Client: The target is a NusG-like N-terminal domain-containing protein: MLVDLSIARRVWAVLASKPRKEQPALVFLGEEGFEAYCPRVKNRYTGSSPQPLFPGYLFVLLSPQVELAKVRYFPWILKPLIFGGQLACVEPVLIERWRSREGGRGYLRPEAPPPFQVGQRVRFQAGVFAGMEGTVLEAMPSKDRVRLLLEYLGGTFAVEADRFVLQ

The starting design is a 76-residue minibinder: MKDIFEVVFEVFEELGFDEKNNPYPESDFELFLLIFLSKVKGKSEAEKKEALKIFKKDIIEYIKENKEYFKEVFKS

Modelled complex:
Amino acid sequence: MLVDLSIARRVWAVLASKPRKEQPALVFLGEEGFEAYCPRVKNRYTGSSPQPLFPGYLFVLLSPQVELAKVRYFPWILKPLIFGGQLACVEPVLIERWRSREGGRGYLRPEAPPPFQVGQRVRFQAGVFAGMEGTVLEAMPSKDRVRLLLEYLGGTFAVEADRFVLQ
Amino acid sequence: MKDIFEVVFEVFEELGFDEKNNPYPESDFELFLLIFLSKVKGKSEAEKKEALKIFKKDIIEYIKENKEYFKEVFKS
């Protein structure tokens, strides 16, 4: 008896959409029965409507070997991201963290904390690393940037982030 | 460990970007970082270091093959 594990396994694939067409693409994907997500953020300083956290990208929960060929030809979908012949994916826990931090609003909202000090522990309150923690390596207040050692999936990595997404 | 920050710098140099005229949006790079971290989940530090070299090359190839897409994304 053969078991096709590709049908049973779904991943959060990264797809490129036509810029500024992320919402229509999500609607079409949903109508076709796909779970899809485009995290949005609203910066309190602008007061404008929420904008995609990753302009021109969205995430679709799909089985790559069964469903990818169909989805890549949907309206406003340009292509799946493929690096080195492999489909680009993100961890489901990341999708869950973003959705949980949206609240009833349907978007993410950063808040500006006090200036950071070298060695300070910080947590991402919004943005792509929401819910992750790190240690400040360098604060660059004139640029509103902070360089920090990010802790994720058991590893540590130096990254640079907008100070307004940290707390 | 600074390896990912060094990869970002090396990608910028390879593609001819600099801080003053960087057309590469920060969010795209952050997305690529999240994709990389998913690929190396559970790997040893030696395996992560090797995977990072490969991923750098893959990102550079992706950006070069998709320059028109990146021009459109950067306009927004």

Where does it sit?

Consultant: Its second and third helices cover a largely hydrophobic target surface including Val14, Phe54, Tyr57 and Phe83, bordered by Arg20 and Glu91. All structures and binding effects here are computed predictions, not measurements. Each design mutates the best binder so far, the parent sequence.

Client: Is the variant with Glu19 to Ser and Leu33 to Ser a stronger binder than the parent sequence?

Consultant: No, it is predicted to be about equivalent, so the parent sequence stays. Loop position 19 has no lasting contact either way. In helix 2, Ser33 gives up leucine's contact with target Phe129, which seems dispensable.

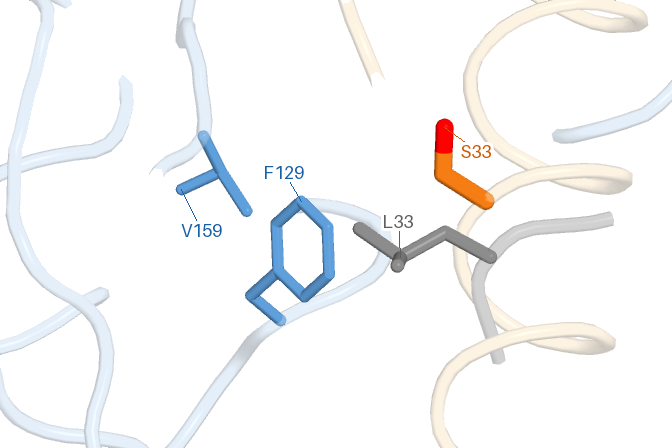
Leu33 to Ser near target Phe129 and Val159, with the old side chain gray, the new orange and target residues blue. Only one of the repeated predictions is pictured each time, with dashes for its possible hydrogen bonds; the description keeps to bonds found in a majority of the models.

Client: Say we introduce Pro23 to Tyr and Ser38 to Asn. Gain, loss, or no real change?

Consultant: A predicted gain, and both enter the parent sequence. Loop position 23 stays off the target. In helix 2, Asn38 trades serine's hydrogen bond to target Glu91 for one to the Cys89 backbone, and lies against target Cys89, Val90 and Glu91. The amide's longer reach may help, though neither mutation is tested alone.

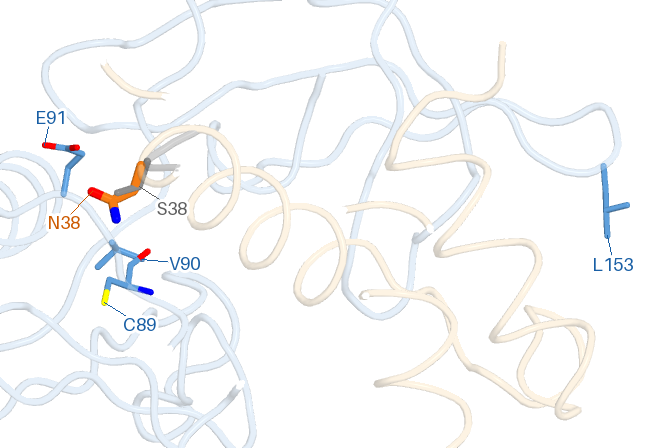
Ser38 to Asn beside target Cys89, Val90 and Glu91.

Client: Are Glu30 to Lys and Val73 to Ala together affinity-enhancing or affinity-reducing?

Consultant: Expected to be reducing. Position 30 only grazes target Phe54 with either charge. In helix 3, Val73 touches target Pro19 and Pro55, while the smaller alanine reaches only Pro19, a plausible cost.

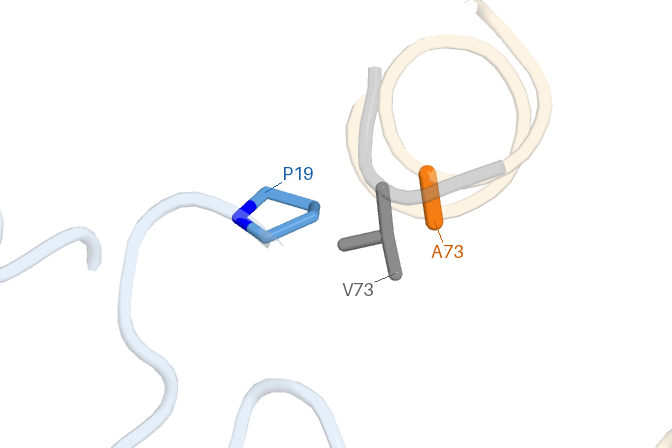
Val73 to Ala beside target Pro19.

Client: Good or bad for binding: Leu31 to Gln, Glu72 to Asp and Val73 to Leu?

Consultant: Very bad, by prediction, with no reliable placement of the binder. Leu31 normally nestles among target Val14, Phe54, Tyr57 and Phe59, where a polar amide probably fits poorly. The other mutations may disturb Glu72's salt bridge to target Arg20 and Val73's proline contacts.

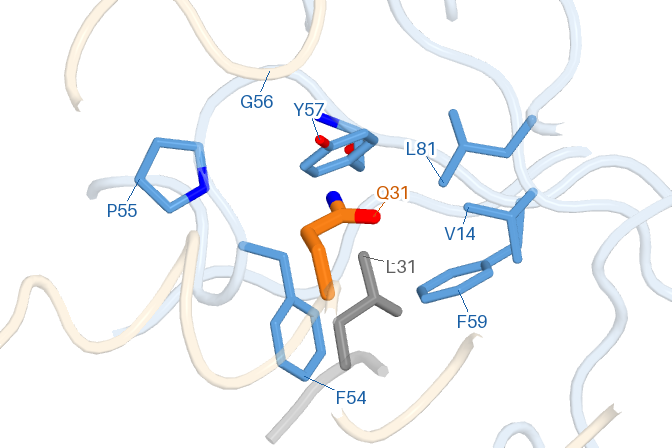
Leu31 to Gln, overlaid on the parent pose, among target Val14, Phe54, Tyr57 and Phe59.

Client: True or false: Phe55 to Tyr with Tyr62 to Gly would outperform the parent sequence.

Consultant: False, it is predicted to underperform badly. In helix 3, Tyr55 keeps contact with target Phe83 and adds Gly84, but glycine cannot replace Tyr62's ring against target Leu81 and Phe83. The binder shifts, and its Asn66 loses a hydrogen bond to target Lys79. Glycine may also loosen the helix.

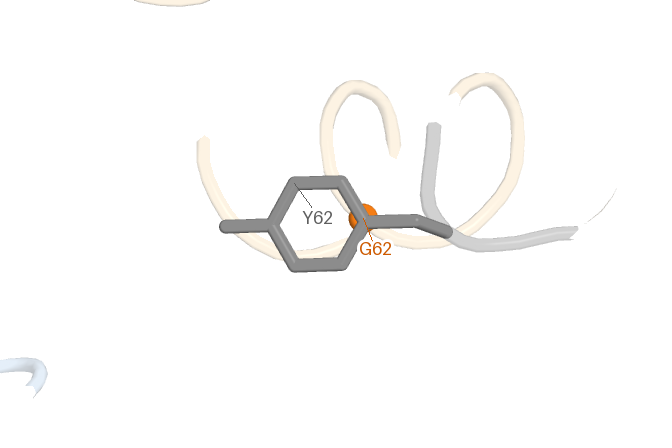
Tyr62 to Gly, with no target residue near enough to draw.

Client: Up, down, or flat: binding after Ile35 to Ala, Tyr62 to Arg and Glu72 to Thr?

Consultant: Sharply down in the prediction, with the binding mode uncertain. Alanine likely leaves a gap against target Val14, Phe83 and Ala88, arginine brings charge to target Leu81 and Phe83, and threonine cannot form a salt bridge with target Arg20. Any could contribute.

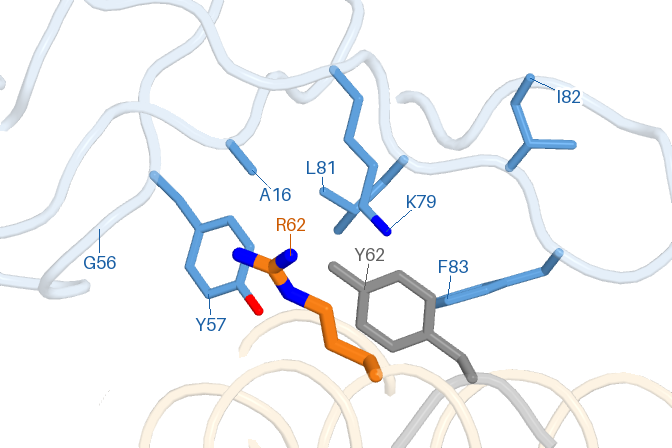
Tyr62 to Arg, overlaid on the parent pose, near target Tyr57, Leu81 and Phe83.

Client: Does Asp58 to Thr with Glu72 to Asp make a stronger binder?

Consultant: No, it is predicted to be far weaker. Thr58 still meets target Phe83, but the shorter Asp72 loses target Pro19 and Arg20, suggesting that charge needs reach too. The binder also moves, and its Tyr69 loses hydrogen bonds to the target backbone at Ser17 and Gly56.

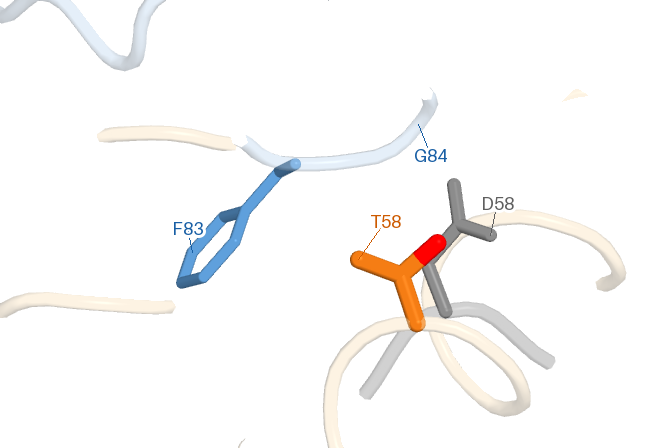
Asp58 to Thr beside target Phe83 and Gly84.

Client: Say we engineer in Ile35 to Trp and Phe55 to Met. Gain, loss, or no real change?

Consultant: A large computed loss, without a trustworthy pose. Both original side chains rest on target Phe83. Tryptophan may overfill isoleucine's niche, while methionine gives up an aromatic ring.

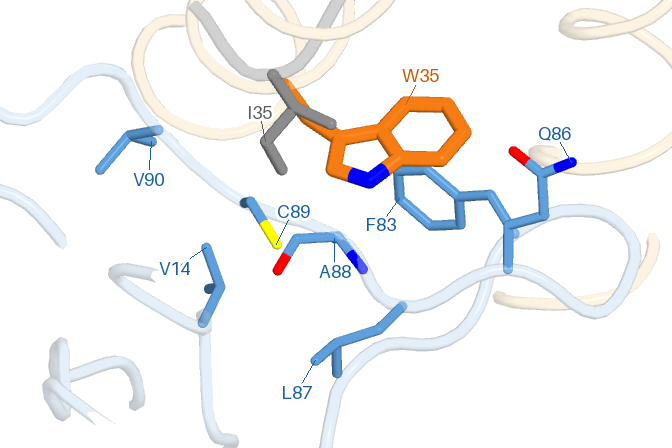
Ile35 to Trp, overlaid on the parent pose, near target Val14, Phe83 and Ala88.

Client: Would Ser27 to Gln, Asn38 to Ser and Tyr69 to Thr enhance or reduce affinity?

Consultant: They are expected to reduce it. Gln27 gains a hydrogen bond to the target backbone at Leu53, but Ser38 loses the one at Cys89. Thr69 surrenders tyrosine's backbone bonds and its packing with target Ala16, Pro19 and Leu78. Those losses apparently outweigh the gain.

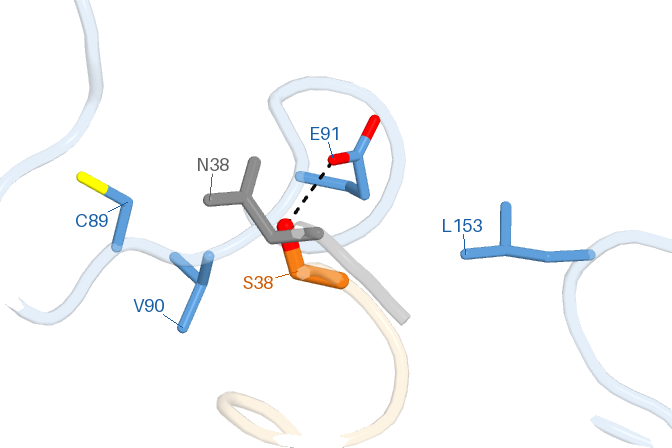
Asn38 to Ser beside target Cys89, Val90 and Glu91.

Client: Good or bad: Asp28 to Asn, Glu30 to Gln and Asn38 to Asp?

Consultant: Predicted to be very bad. Positions 28 and 30 hardly engage the target before or after. Asp38 loses the bond to target Cys89 and puts a negative charge beside target Glu91, so repulsion is a likely contributor.

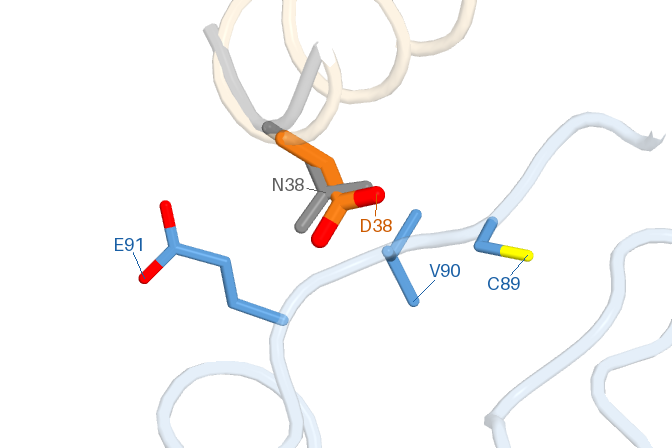
Asn38 to Asp beside target Cys89, Val90 and Glu91.

Client: True or false: Ser27 to Met with Glu30 to Ile would beat the parent sequence.

Consultant: False, it is expected to underperform. Both new helix 2 side chains lie against target Phe54, and Met27 also reaches target Leu53 and Tyr152. These added hydrophobic contacts don't explain the decline.

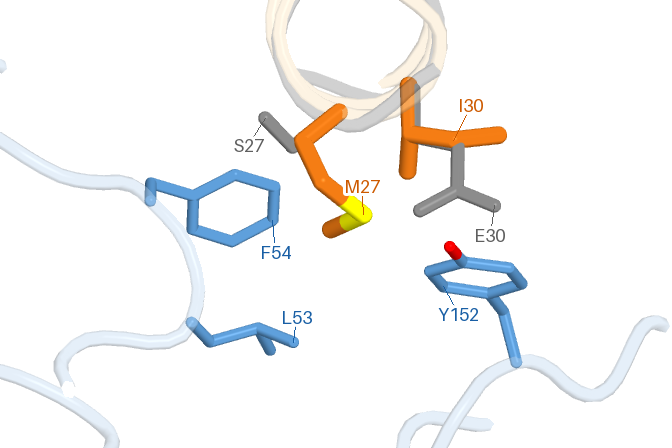
Ser27 to Met and Glu30 to Ile near target Leu53, Phe54 and Tyr152.

Client: Up, down, or flat after Ile35 to Ala and Asn66 to Thr?

Consultant: Predicted binding is far down, and no dependable complex emerges. Alanine probably underfills the space by target Val14, Phe83 and Ala88, and threonine may miss asparagine's hydrogen bond to target Lys79.

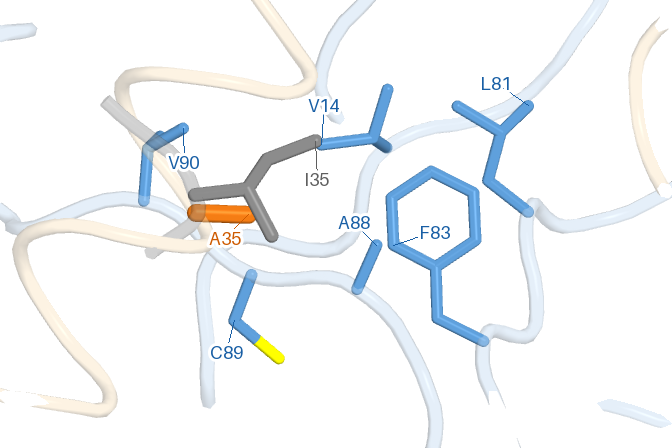
Ile35 to Ala, overlaid on the parent pose, near target Val14, Phe83 and Ala88.

Client: Is the design with Asp58 to Val and Ser76 to Asp a stronger binder?

Consultant: No, much weaker in the prediction, with its placement unresolved. Terminal Ser76 has no stable contact, whereas Asp58 lies against target Phe83. Valine, like threonine earlier, is beta-branched and may suit this helix poorly, but neither is tested alone.

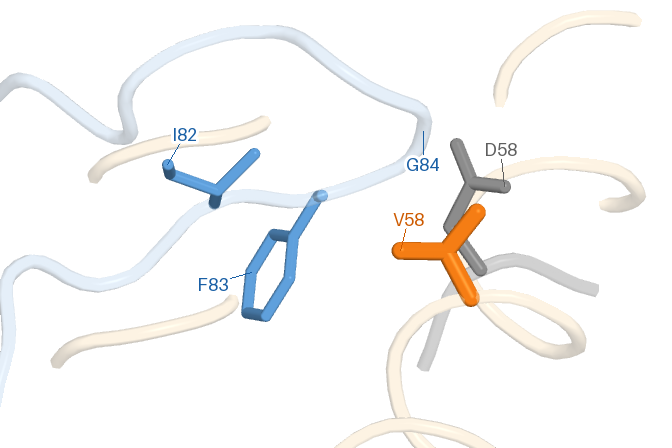
Asp58 to Val, overlaid on the parent pose, near target Ile82, Phe83 and Gly84.

Client: Say we make Glu61 to Lys and Ser76 to Gln. Gain, loss, or no real change?

Consultant: No real change is predicted, so neither is kept. Position 61 in helix 3 stays clear of the target. Gln76 reaches target Arg20, to no evident benefit.

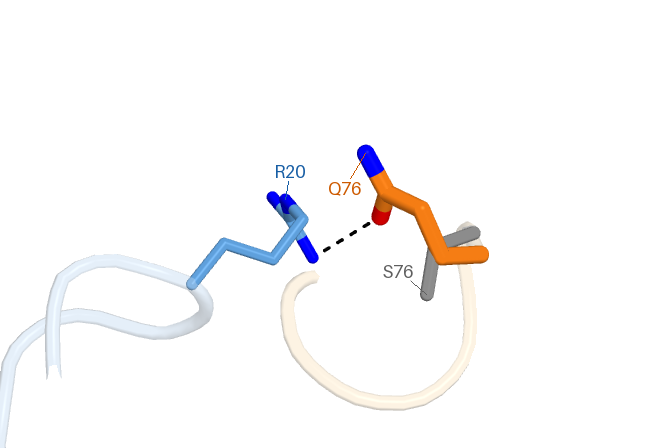
Ser76 to Gln beside target Arg20.

Client: Is Leu31 to Thr with Ile35 to Ala affinity-enhancing or affinity-reducing?

Consultant: Expected to be strongly reducing, with no convincing pose. These residues sit a helical turn apart and share target Val14. Shrinking both probably hollows out the hydrophobic center of the interface.

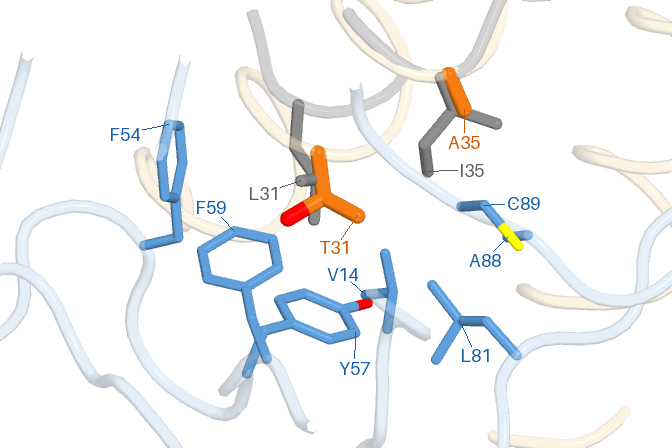
Leu31 to Thr and Ile35 to Ala, overlaid on the parent pose, near target Val14, Phe54 and Ala88.

Client: Good or bad: Ser27 to Asp and Tyr62 to Val?

Consultant: Very bad, as modelled, and the new contacts are uncertain. Aspartate would put charge beside target Phe54, while valine probably cannot span target Leu81 and Phe83 as tyrosine does.

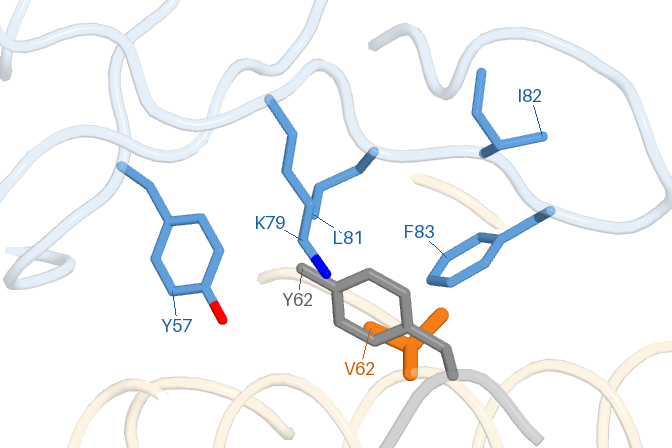
Tyr62 to Val near target Tyr57, Leu81 and Phe83.

Client: True or false: Glu30 to Tyr, Phe55 to Tyr and Glu72 to Leu would outperform the parent sequence.

Consultant: False, the design is predicted to underperform. In a shifted pose, Tyr30 meets target Phe54 and Phe129, and Tyr55 retains target Phe83. Leu72 forfeits the salt bridge and backbone hydrogen bond with target Arg20, which may cost more than the new packing returns.

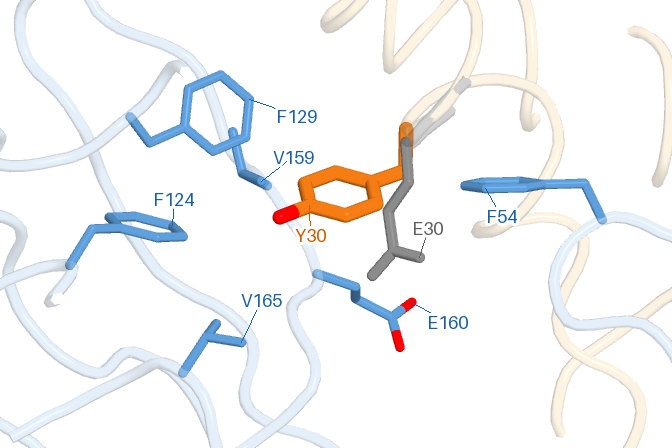
Glu30 to Tyr near target Phe54 and Phe129.

Client: Up, down, or flat after Phe5 to Tyr, Lys39 to Met and Ser76 to Gln?

Consultant: Up, by prediction, and all three join the parent sequence. Positions 5, in helix 1, and 76 hold no steady contact. In helix 2, Met39 drops lysine's hydrogen bond to target Gln86 and just brushes target Phe83. Binder Asp58 gains a bond to the backbone of target Gly84, while Asn38 loses its bond to target Cys89 and its packing against Glu91. These exchanges don't clearly explain the improvement.

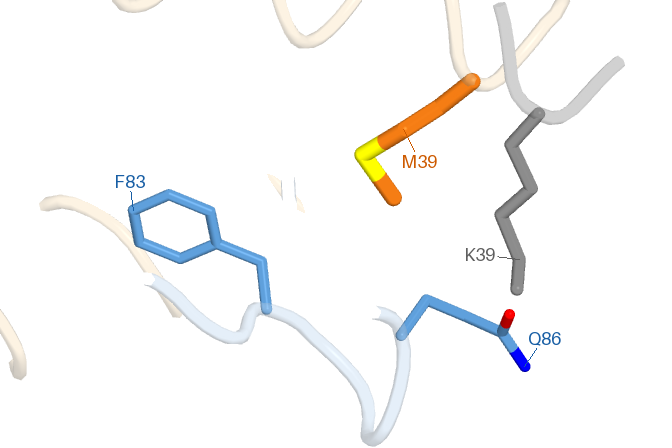
Lys39 to Met near target Phe83 and Gln86.

Client: Which design is best overall?

Consultant: The one carrying Phe5 to Tyr, Pro23 to Tyr, Ser38 to Asn, Lys39 to Met and Ser76 to Gln. It has a confidently modelled interface and is predicted to bind far better than the start: MKDIYEVVFEVFEELGFDEKNNYYPESDFELFLLIFLNMVKGKSEAEKKEALKIFKKDIIEYIKENKEYFKEVFKQ

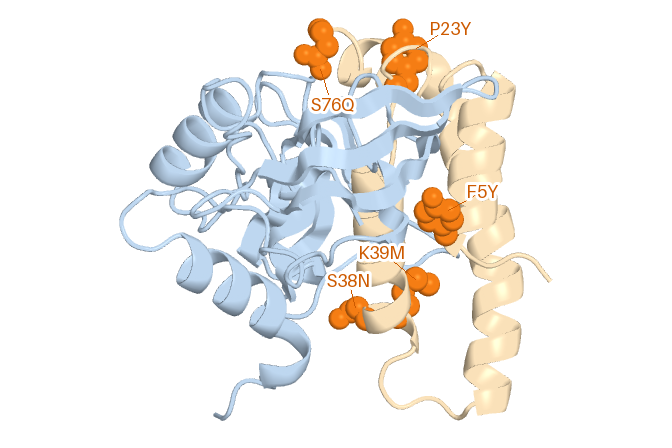
The final complex, with the target pale blue, the binder pale orange and side chains that differ from the start as orange spheres.

Client: So what does this target want from a binder?

Consultant: Mutations come in groups, so individual roles are inferred. The predictions favor medium-sized aliphatic side chains, Leu31 and Ile35, around target Val14, with aromatic Phe32, Phe55 and Tyr62 around target Phe83. At the edges, they favor neutral Asn38, which finally hydrogen-bonds to target Glu91, and Lys41 forming a salt bridge there. Along helix 3, they favor Asp58 by target Gly84, Asn66 by target Lys79, Tyr69 bonding to the target backbone, Glu72 reaching target Arg20, and Val73 covering target Pro19 and Pro55.

They disfavor designs with polar residues at 31, much smaller or larger ones at 35, an acid at 38, beta-branching at 58, or replacements for Tyr62, Tyr69 or Glu72. Extra hydrophobic bulk at 27 and 30 brings no predicted reward.